Side-chain replacements in an antibody Fv designed against Lachancea LADA_0H03136g1_1

Target, LADA_0H03136g1_1 (residues cited without a prefix): MDTKDILLTLESIKKACSALCRQEQRRTLLSKDTRLFLESVFEKKRCPNSRERKAIADKCGLTPVQVGVWFRNRRARFVPHFT

Starting Fv and first template (heavy chain H: and light chain L:, each numbered sequentially): VH: QVQLVQSGAEVKKPGSSVKVSCKASGGSSDDYIYGWVRQAPGQGLEWVGSVVTASGFTNYARKFQGRVTITADKSSNIAYMELTSLRFEDTAVYYCARKKVYVSLNEDPDSEDDQPVWGQGTTVTVSS VL: QSALTQPPSASGSPGQSVTISCTGTYNDAIDMDLVSWYQQHAGKVPKLMIFEANKRPSGVPDRFSGSKSGNTASLTVSGLQAEDEADYYCSSLDFSQREQVFGGGTKLTVL

Folding the sequences together gives this model.
Amino acid sequence: MDTKDILLTLESIKKACSALCRQEQRRTLLSKDTRLFLESVFEKKRCPNSRERKAIADKCGLTPVQVGVWFRNRRARFVPHFT
Amino acid sequence: QVQLVQSGAEVKKPGSSVKVSCKASGGSSDDYIYGWVRQAPGQGLEWVGSVVTASGFTNYARKFQGRVTITADKSSNIAYMELTSLRFEDTAVYYCARKKVYVSLNEDPDSEDDQPVWGQGTTVTVSS
Amino acid sequence: QSALTQPPSASGSPGQSVTISCTGTYNDAIDMDLVSWYQQHAGKVPKLMIFEANKRPSGVPDRFSGSKSGNTASLTVSGLQAEDEADYYCSSLDFSQREQVFGGGTKLTVL
């Protein structure tokens, strides 16, 4: 899966979630909607690149670094590895 | 700095089993992934398997599936790798390594504390 | 043999640059964005030099750099020094088999 595929997925999900997004709390604990969104992206792309992380971050109200941490932790739960 | 200290060298006969331990010298309440990598004489690194301390969830390289069991005892900070039905080609140095998991979303994921730490290796020799 | 292919050897003279390749075989299951590079001196434990294709751990000199293009990751060692003589291994994840994988290794000789 390439960058275009993940960006298209984000656009589709963004349309479905735009009315429900709570931007005021983007820097707090992860909401259920945010977790579901991140899981849906993970199904398509296990390791987003820097542009993809920025796009995901913008949607979730997280920083690109926080998105990177989420995916790193999620990969460790999928394929435990020490690096 | 944490050190991983592995159990001593072992000489085993074909068909027997070996259990290698890997103890972290410093205590911690954090969760880790312990991985086992082996290296036969003059050969490259080969992943054997890994375990997550929090859940006990494991994954093993296909060639070892059915012969290897990897565990971690969170209370003692010891990880174990047991390899059964030993063959001559299992002769290798067995390394453990560990990496911290469950880094807070607000922490720097590339910090020195997130890098793997390696044990000194345990030589396992299978000979008749 | 390995899902990651490396040349068996590489060499360079002091001060030069050497690039070691690591190529995934035949599938999208191995994510080259997750490639790590390990250095191993004879009789020593491996040391992480690069992770996530191009990130350098604290304490690793910036003359070690990593890159990725398509299905090939590369480790470049610039300003080659005698102590860089070692075996170098790439590693990544095979998501289809749920395995961590290593390349076969490259012996770097400093001439």

All structures and effects on binding described here were computed, and none was tested by experiment.

(1) Replacement of K to L at position H:99, in CDR-H3, left the ranking about the same. The lysine had packed against F82, and leucine kept that contact while also reaching R72 and T83. Either aliphatic chain apparently sufficed beside the phenyl ring, and the extra contacts brought no clear benefit. The template was retained.

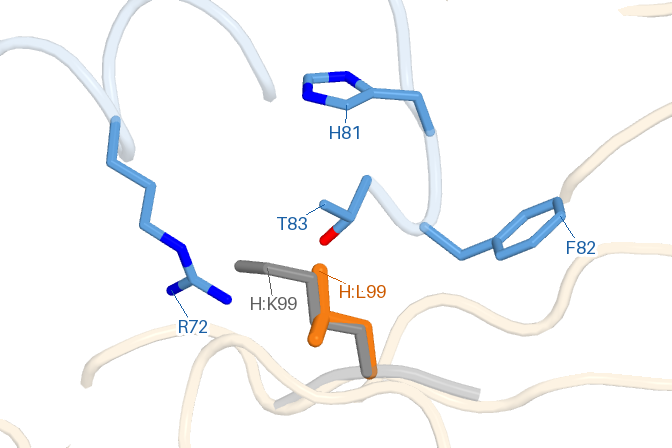
K to L at position H:99 near R72, H81, F82 and T83, with the old side chain in gray, the new one in orange and target residues in blue. Each close-up shows one of several predicted models, with close polar atoms joined by dashes; some don't hold up in repeat predictions, and the text doesn't count them.

(2) A variant combining G to I at position H:35 (CDR-H1) and S to Y at position H:50 (CDR-H2) ranked worse and was dropped. The glycine had grazed F82, while the serine lay against P80 and hydrogen-bonded to its backbone. The variant could not be placed reliably on the target. Added bulk may have crowded P80 and F82, although neither replacement was tested alone.

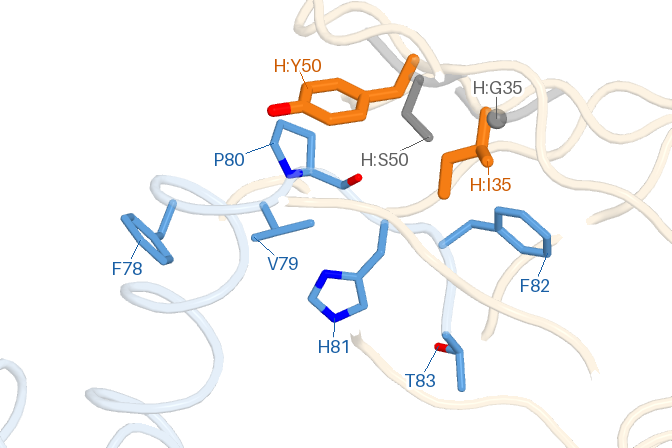
G to I at position H:35 and S to Y at position H:50, shown with target residues F78 through T83.

(3) With E to K at position L:52, in CDR-L2, the modelled interaction got weaker, and the template stood. The glutamate had formed salt bridges with R72 and R75. No dependable pose emerged for the variant, but a lysine would be expected to repel the arginines that glutamate attracted.

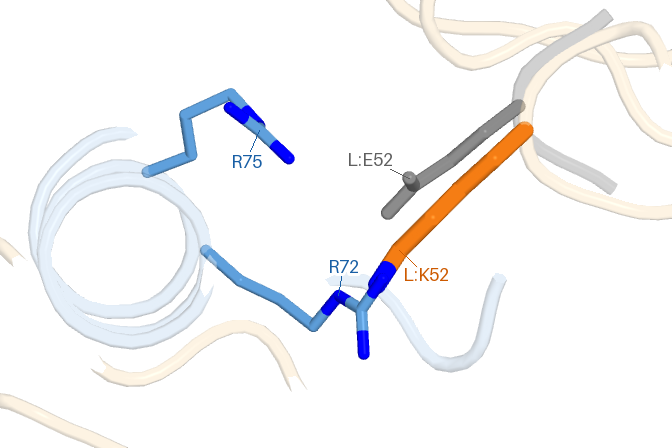
E to K at position L:52, shown with R72 and R75.

(4) L to Q at position L:93, in CDR-L3, made little difference to the ranking and was not kept. Glutamine preserved the leucine's packing against H81 and added a hydrogen bond to it. However, H81's neighbour F82 lost its backbone hydrogen bond with L:Q100, which may have offset the gain.

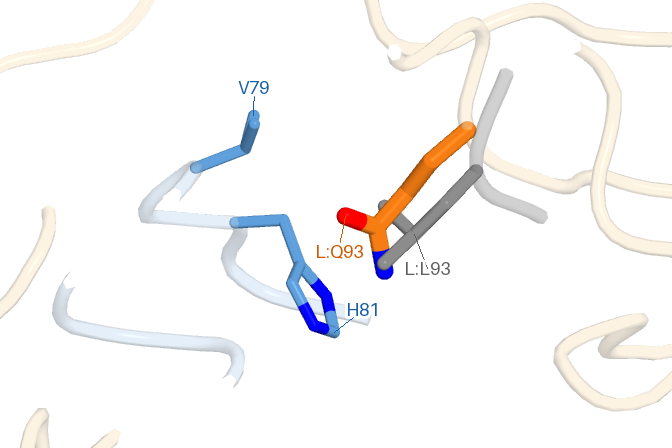
L to Q at position L:93, shown with V79 and H81.

(5) Two CDR-L3 replacements, L to V at position L:93 and Q to M at position L:100, ranked level with the template, which was retained. Valine kept the H81 contact and added V79. Methionine lay against F82 and T83, giving up the glutamine's H81 contact and its hydrogen bond to the F82 backbone. New nonpolar contacts may have balanced those losses.

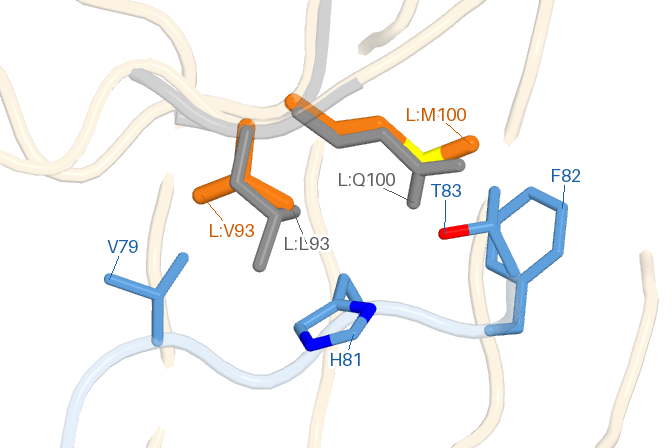
L to V at position L:93 and Q to M at position L:100, with V79, H81, F82 and T83.

(6) The modelled interaction was essentially unchanged by D to S at position H:110, in CDR-H3. The aspartate had formed a salt bridge with R72, whereas serine made no persistent target contact. That bridge therefore seemed to contribute little, perhaps because R72 had another acidic partner in L:E52. The template kept its aspartate.

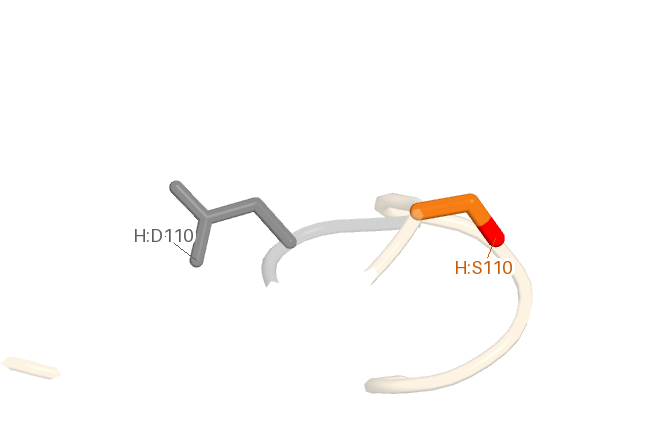
D to S at position H:110, with no target residue near enough to be drawn.

(7) Pairing L to V at position L:93 with R to D at position L:98, both in CDR-L3, gave a variant that ranked worse and was discarded. The leucine had contacted H81, and the arginine had rested against F78 and V79. The new binding geometry was uncertain. Because the valine was tolerated in variant 5, the likelier cause was the aspartate, whose short, charged side chain is poorly suited to covering nonpolar residues.

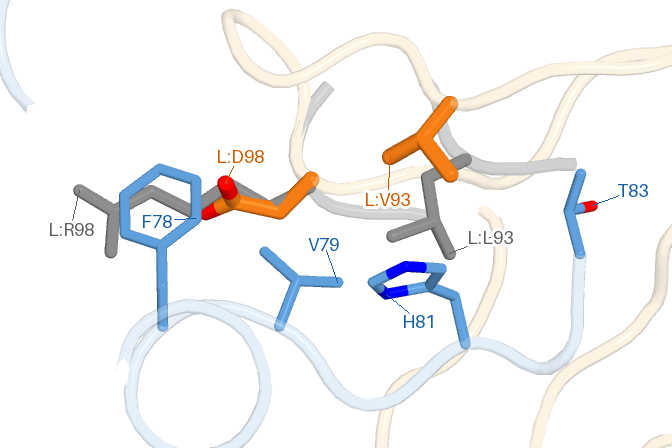
L to V at position L:93 and R to D at position L:98, with F78, V79, H81 and T83.

(8) After I to V at position H:33 (CDR-H1) and I to E at position L:30 (CDR-L1), the modelled interface improved. The smaller valine retained P80 and H81 and exchanged A76 for F82. L:I30 had made no lasting contact, but glutamate packed against K45 and R46, forming a salt bridge with R46 and a hydrogen bond to its backbone. Charge pairing at this basic patch and a closer fit around F82 could both have contributed. The variant became the template.

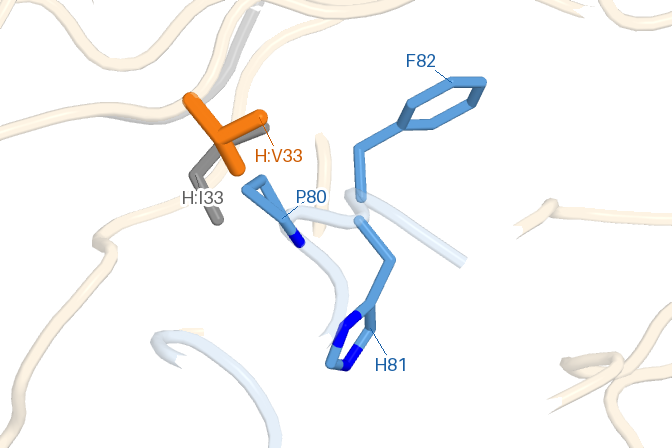
I to V at position H:33, shown with P80, H81 and F82.

(9) V to L at position H:103, in CDR-H3, strengthened the modelled interaction and was carried forward. Leucine kept the valine's packing against R72 and its backbone hydrogen bond to N73, but no longer contacted V69. The backbone of neighbouring H:Y102 gained a hydrogen bond to N73, suggesting that the longer side chain seated the loop better along the target helix.

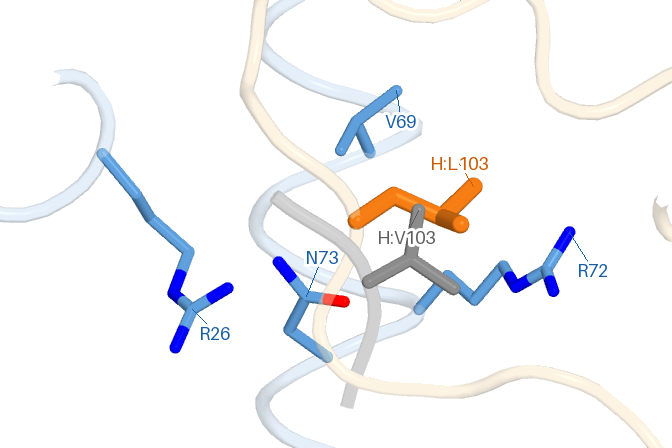
V to L at position H:103, shown with R26, V69, R72 and N73.

(10) The variant with S to T at position H:50 (CDR-H2) and Y to F at position H:102 (CDR-H3) ranked better and became the template. Threonine contacted F82 where serine had contacted P80, and framework H:W47 also met F82, while H:N59 released P80. Phenylalanine kept the tyrosine's packing against N73 and R77 without its backbone hydrogen bonds to R26 and N73, and the H:V101 backbone gained a bond to R72. Fuller enclosure of F82 may have helped, but the two replacements were not separated.

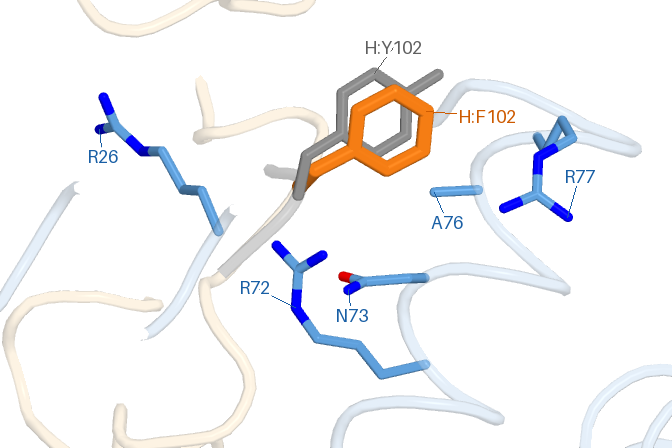
Y to F at position H:102, shown with R26, R72, N73, A76 and R77.

(11) With A to Y at position H:97 (CDR-H3) and Q to P at position L:100 (CDR-L3), the modelled interface deteriorated sharply. Both original residues had packed against F82, and the glutamine had also contacted H81 and hydrogen-bonded to T83 and the F82 backbone. Tyrosine found no stable contact, and proline met only F78. The pose shifted, and H:V33 lost P80, H81 and F82. A bulky ring, the loss of glutamine's amide, or both probably disrupted the pocket around F82. The template was retained.

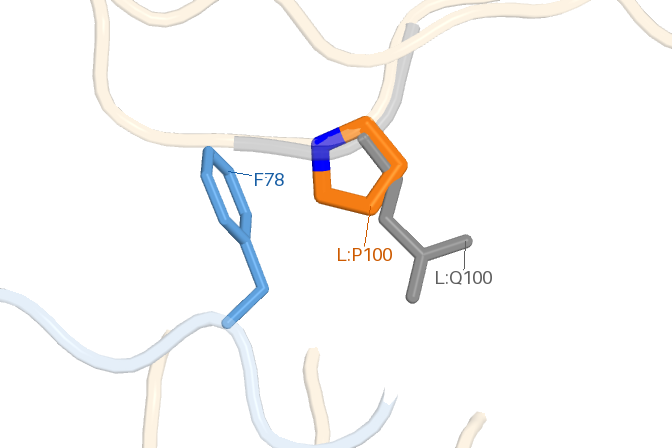
Q to P at position L:100, shown with F78.

(12) E to L at position H:107 and P to S at position H:116 (both CDR-H3), together with D to Y at position L:31 (CDR-L1), ranked far worse and were not kept. Position H:107 remained marginal to the interface, and serine hydrogen-bonded to the backbone of F82, a residue the proline had only brushed. Tyrosine replaced a salt bridge to R46 with packing and a hydrogen bond, and L:D28 lost its R46 bridge too. Reduced charge pairing was a plausible cause, as was greater loop flexibility without proline.

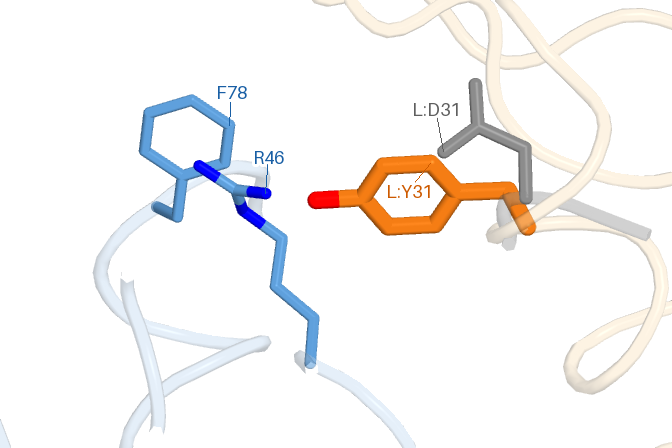
D to Y at position L:31, shown with R46 and F78.

(13) On its own, E to I at position H:107 weakened the modelled interaction, so the glutamate stayed. It had only skimmed V65 and V69, and isoleucine only skimmed V69, so direct contacts did not explain the result. The effect may have been indirect: H:V101 and H:F102 gained contacts with A76, while H:V101 lost its backbone bond to R72 and H:V33 lost F82.

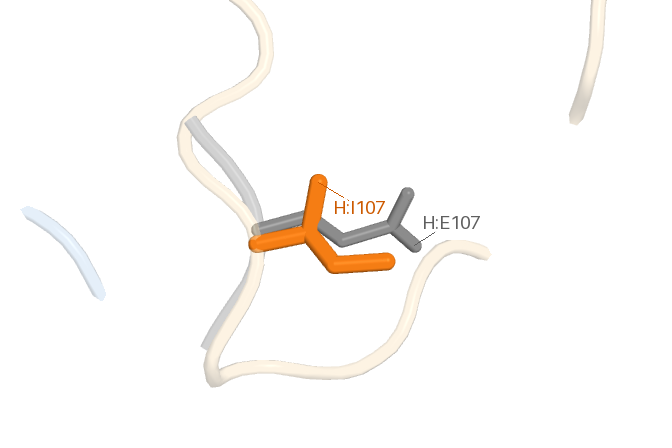
E to I at position H:107, with no target residue near enough to be drawn.

(14) A variant carrying N to H at position H:59 (CDR-H2), R to G at position H:98 and P to D at position H:116 (both CDR-H3) had a much weaker modelled interaction and was discarded. Unlike the asparagine, histidine engaged the target, at V79 and the F78 backbone. The other two positions lost their slight contact with F82, and H:V33 and H:W47 also stopped packing against it. Introducing glycine and removing proline at the two ends of CDR-H3 may have loosened the pocket, although no single replacement could be held responsible.

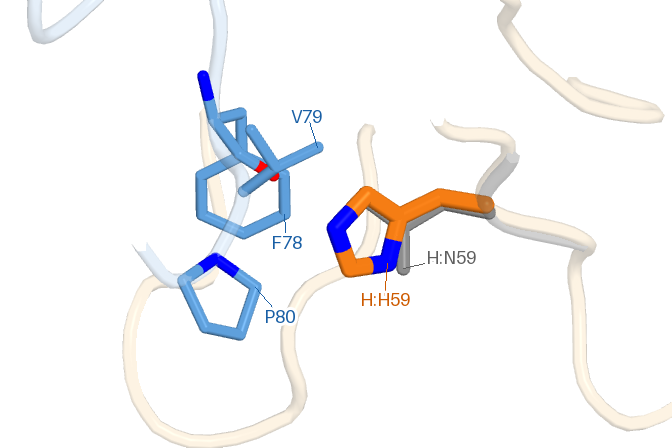
N to H at position H:59, shown with F78, V79 and P80.

(15) The reversion L to V at position H:103 ranked worse, and leucine was retained. Valine preserved the backbone hydrogen bond to N73 but lay against V69 instead of R72. H:L105 also lost Q66, and L:E52 its salt bridge with R75. As in variant 9, leucine appeared to position the loop better than the shorter, beta-branched valine.

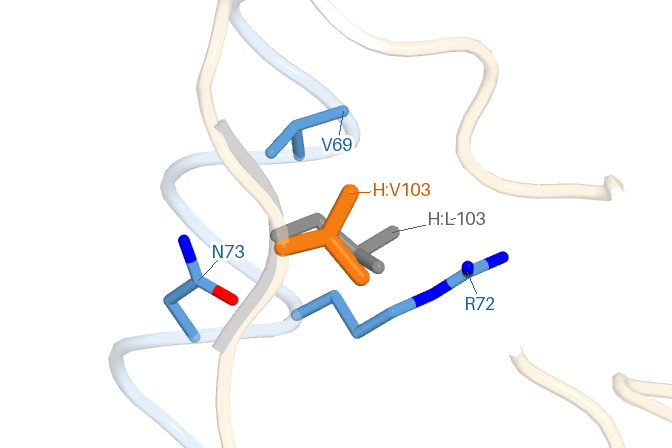
L to V at position H:103, shown with V69, R72 and N73.

(16) K to R at position H:100 and D to N at position H:114, both in CDR-H3, produced no clear change in rank, and the template stood. Arginine kept the backbone hydrogen bond to R72 but approached the like-charged R26. Asparagine exchanged packing and a salt bridge with R72 for a backbone hydrogen bond. New bonds to R26 from H:S29 and H:D30 may have compensated.

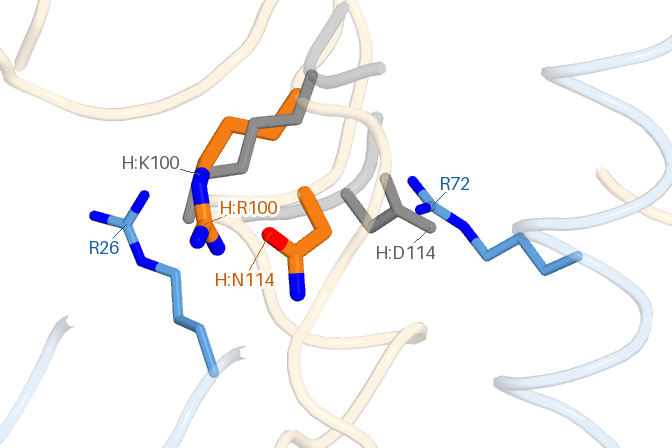
K to R at position H:100 and D to N at position H:114, with R26 and R72.

(17) When V to L at position H:101 and D to N at position H:114 (both CDR-H3) were combined with S to N at position L:91 (CDR-L3), the modelled interface improved, and all three were kept. Leucine retained the backbone bond to R72 and reached P80. L:N91 preserved the serine's hydrogen bond to T83 and added packing against it. H:N114 lost the salt bridge and scarcely met R72. The added packing plausibly outweighed that loss, although the individual contributions were unresolved.

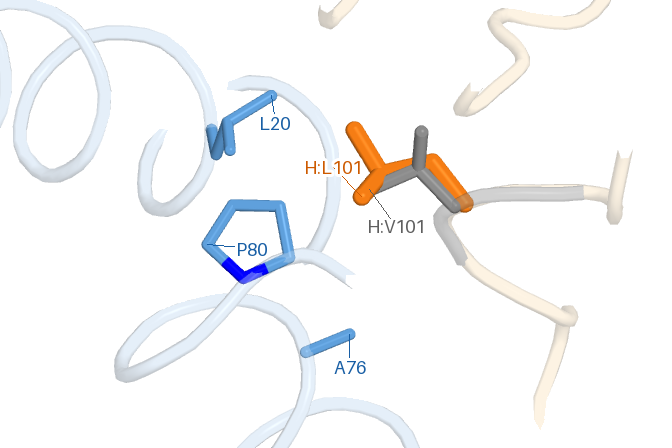
V to L at position H:101, shown with L20, A76 and P80.

Variant 17 was the best design overall and ranked far better than the starting Fv in predicted binding. Its sequence was: VH: QVQLVQSGAEVKKPGSSVKVSCKASGGSSDDYVYGWVRQAPGQGLEWVGTVVTASGFTNYARKFQGRVTITADKSSNIAYMELTSLRFEDTAVYYCARKKLFLSLNEDPDSEDNQPVWGQGTTVTVSS VL: QSALTQPPSASGSPGQSVTISCTGTYNDAEDMDLVSWYQQHAGKVPKLMIFEANKRPSGVPDRFSGSKSGNTASLTVSGLQAEDEADYYCNSLDFSQREQVFGGGTKLTVL

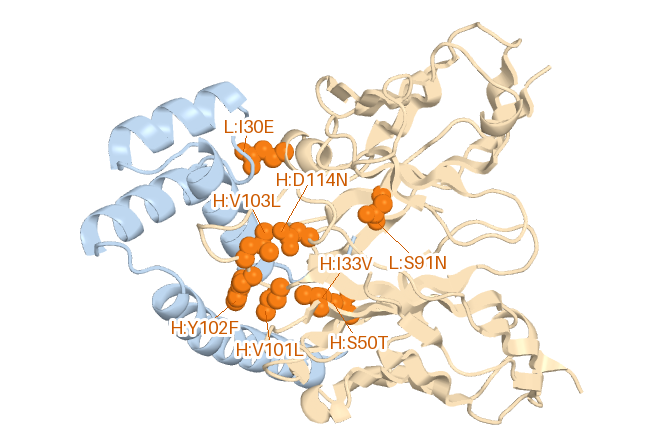
The whole final complex, with the target in pale blue, the binder in pale orange and side chains that differ from the start as orange spheres.

The predictions favored a binder that enclosed the target's terminal segment, F78 to T83. F82 lay among small nonpolar residues (H:V33, H:V37 and H:A97), the ring of H:W47, H:K99 and H:P116. Hydrophobic H:V52, H:F57 and H:L101 covered P80, and the large side chains of L:F95 and L:R98 covered F78 and V79. Amides at L:91 and L:100 supplied hydrogen bonds to the end of the segment.

Along the target helix, the favored arrangement had CDR-H3 backbone hydrogen bonds to R72 and N73, an aromatic ring at H:102 and leucine rather than valine at H:103. H:L105, which was never varied, packed against L30, V69 and W70. At R46, the predictions favored acidic side chains at L:28, L:30 and L:31, whereas the salt bridges from H:110 and H:114 to R72 appeared dispensable.

Lysine at L:52 and isoleucine at H:107 were each disfavored alone. Combined replacements also argued, less specifically, against bulky residues at H:35, H:50 and H:97, proline at L:100, aspartate at L:98, loss of the acid at L:31, and removal of H:R98 or H:P116.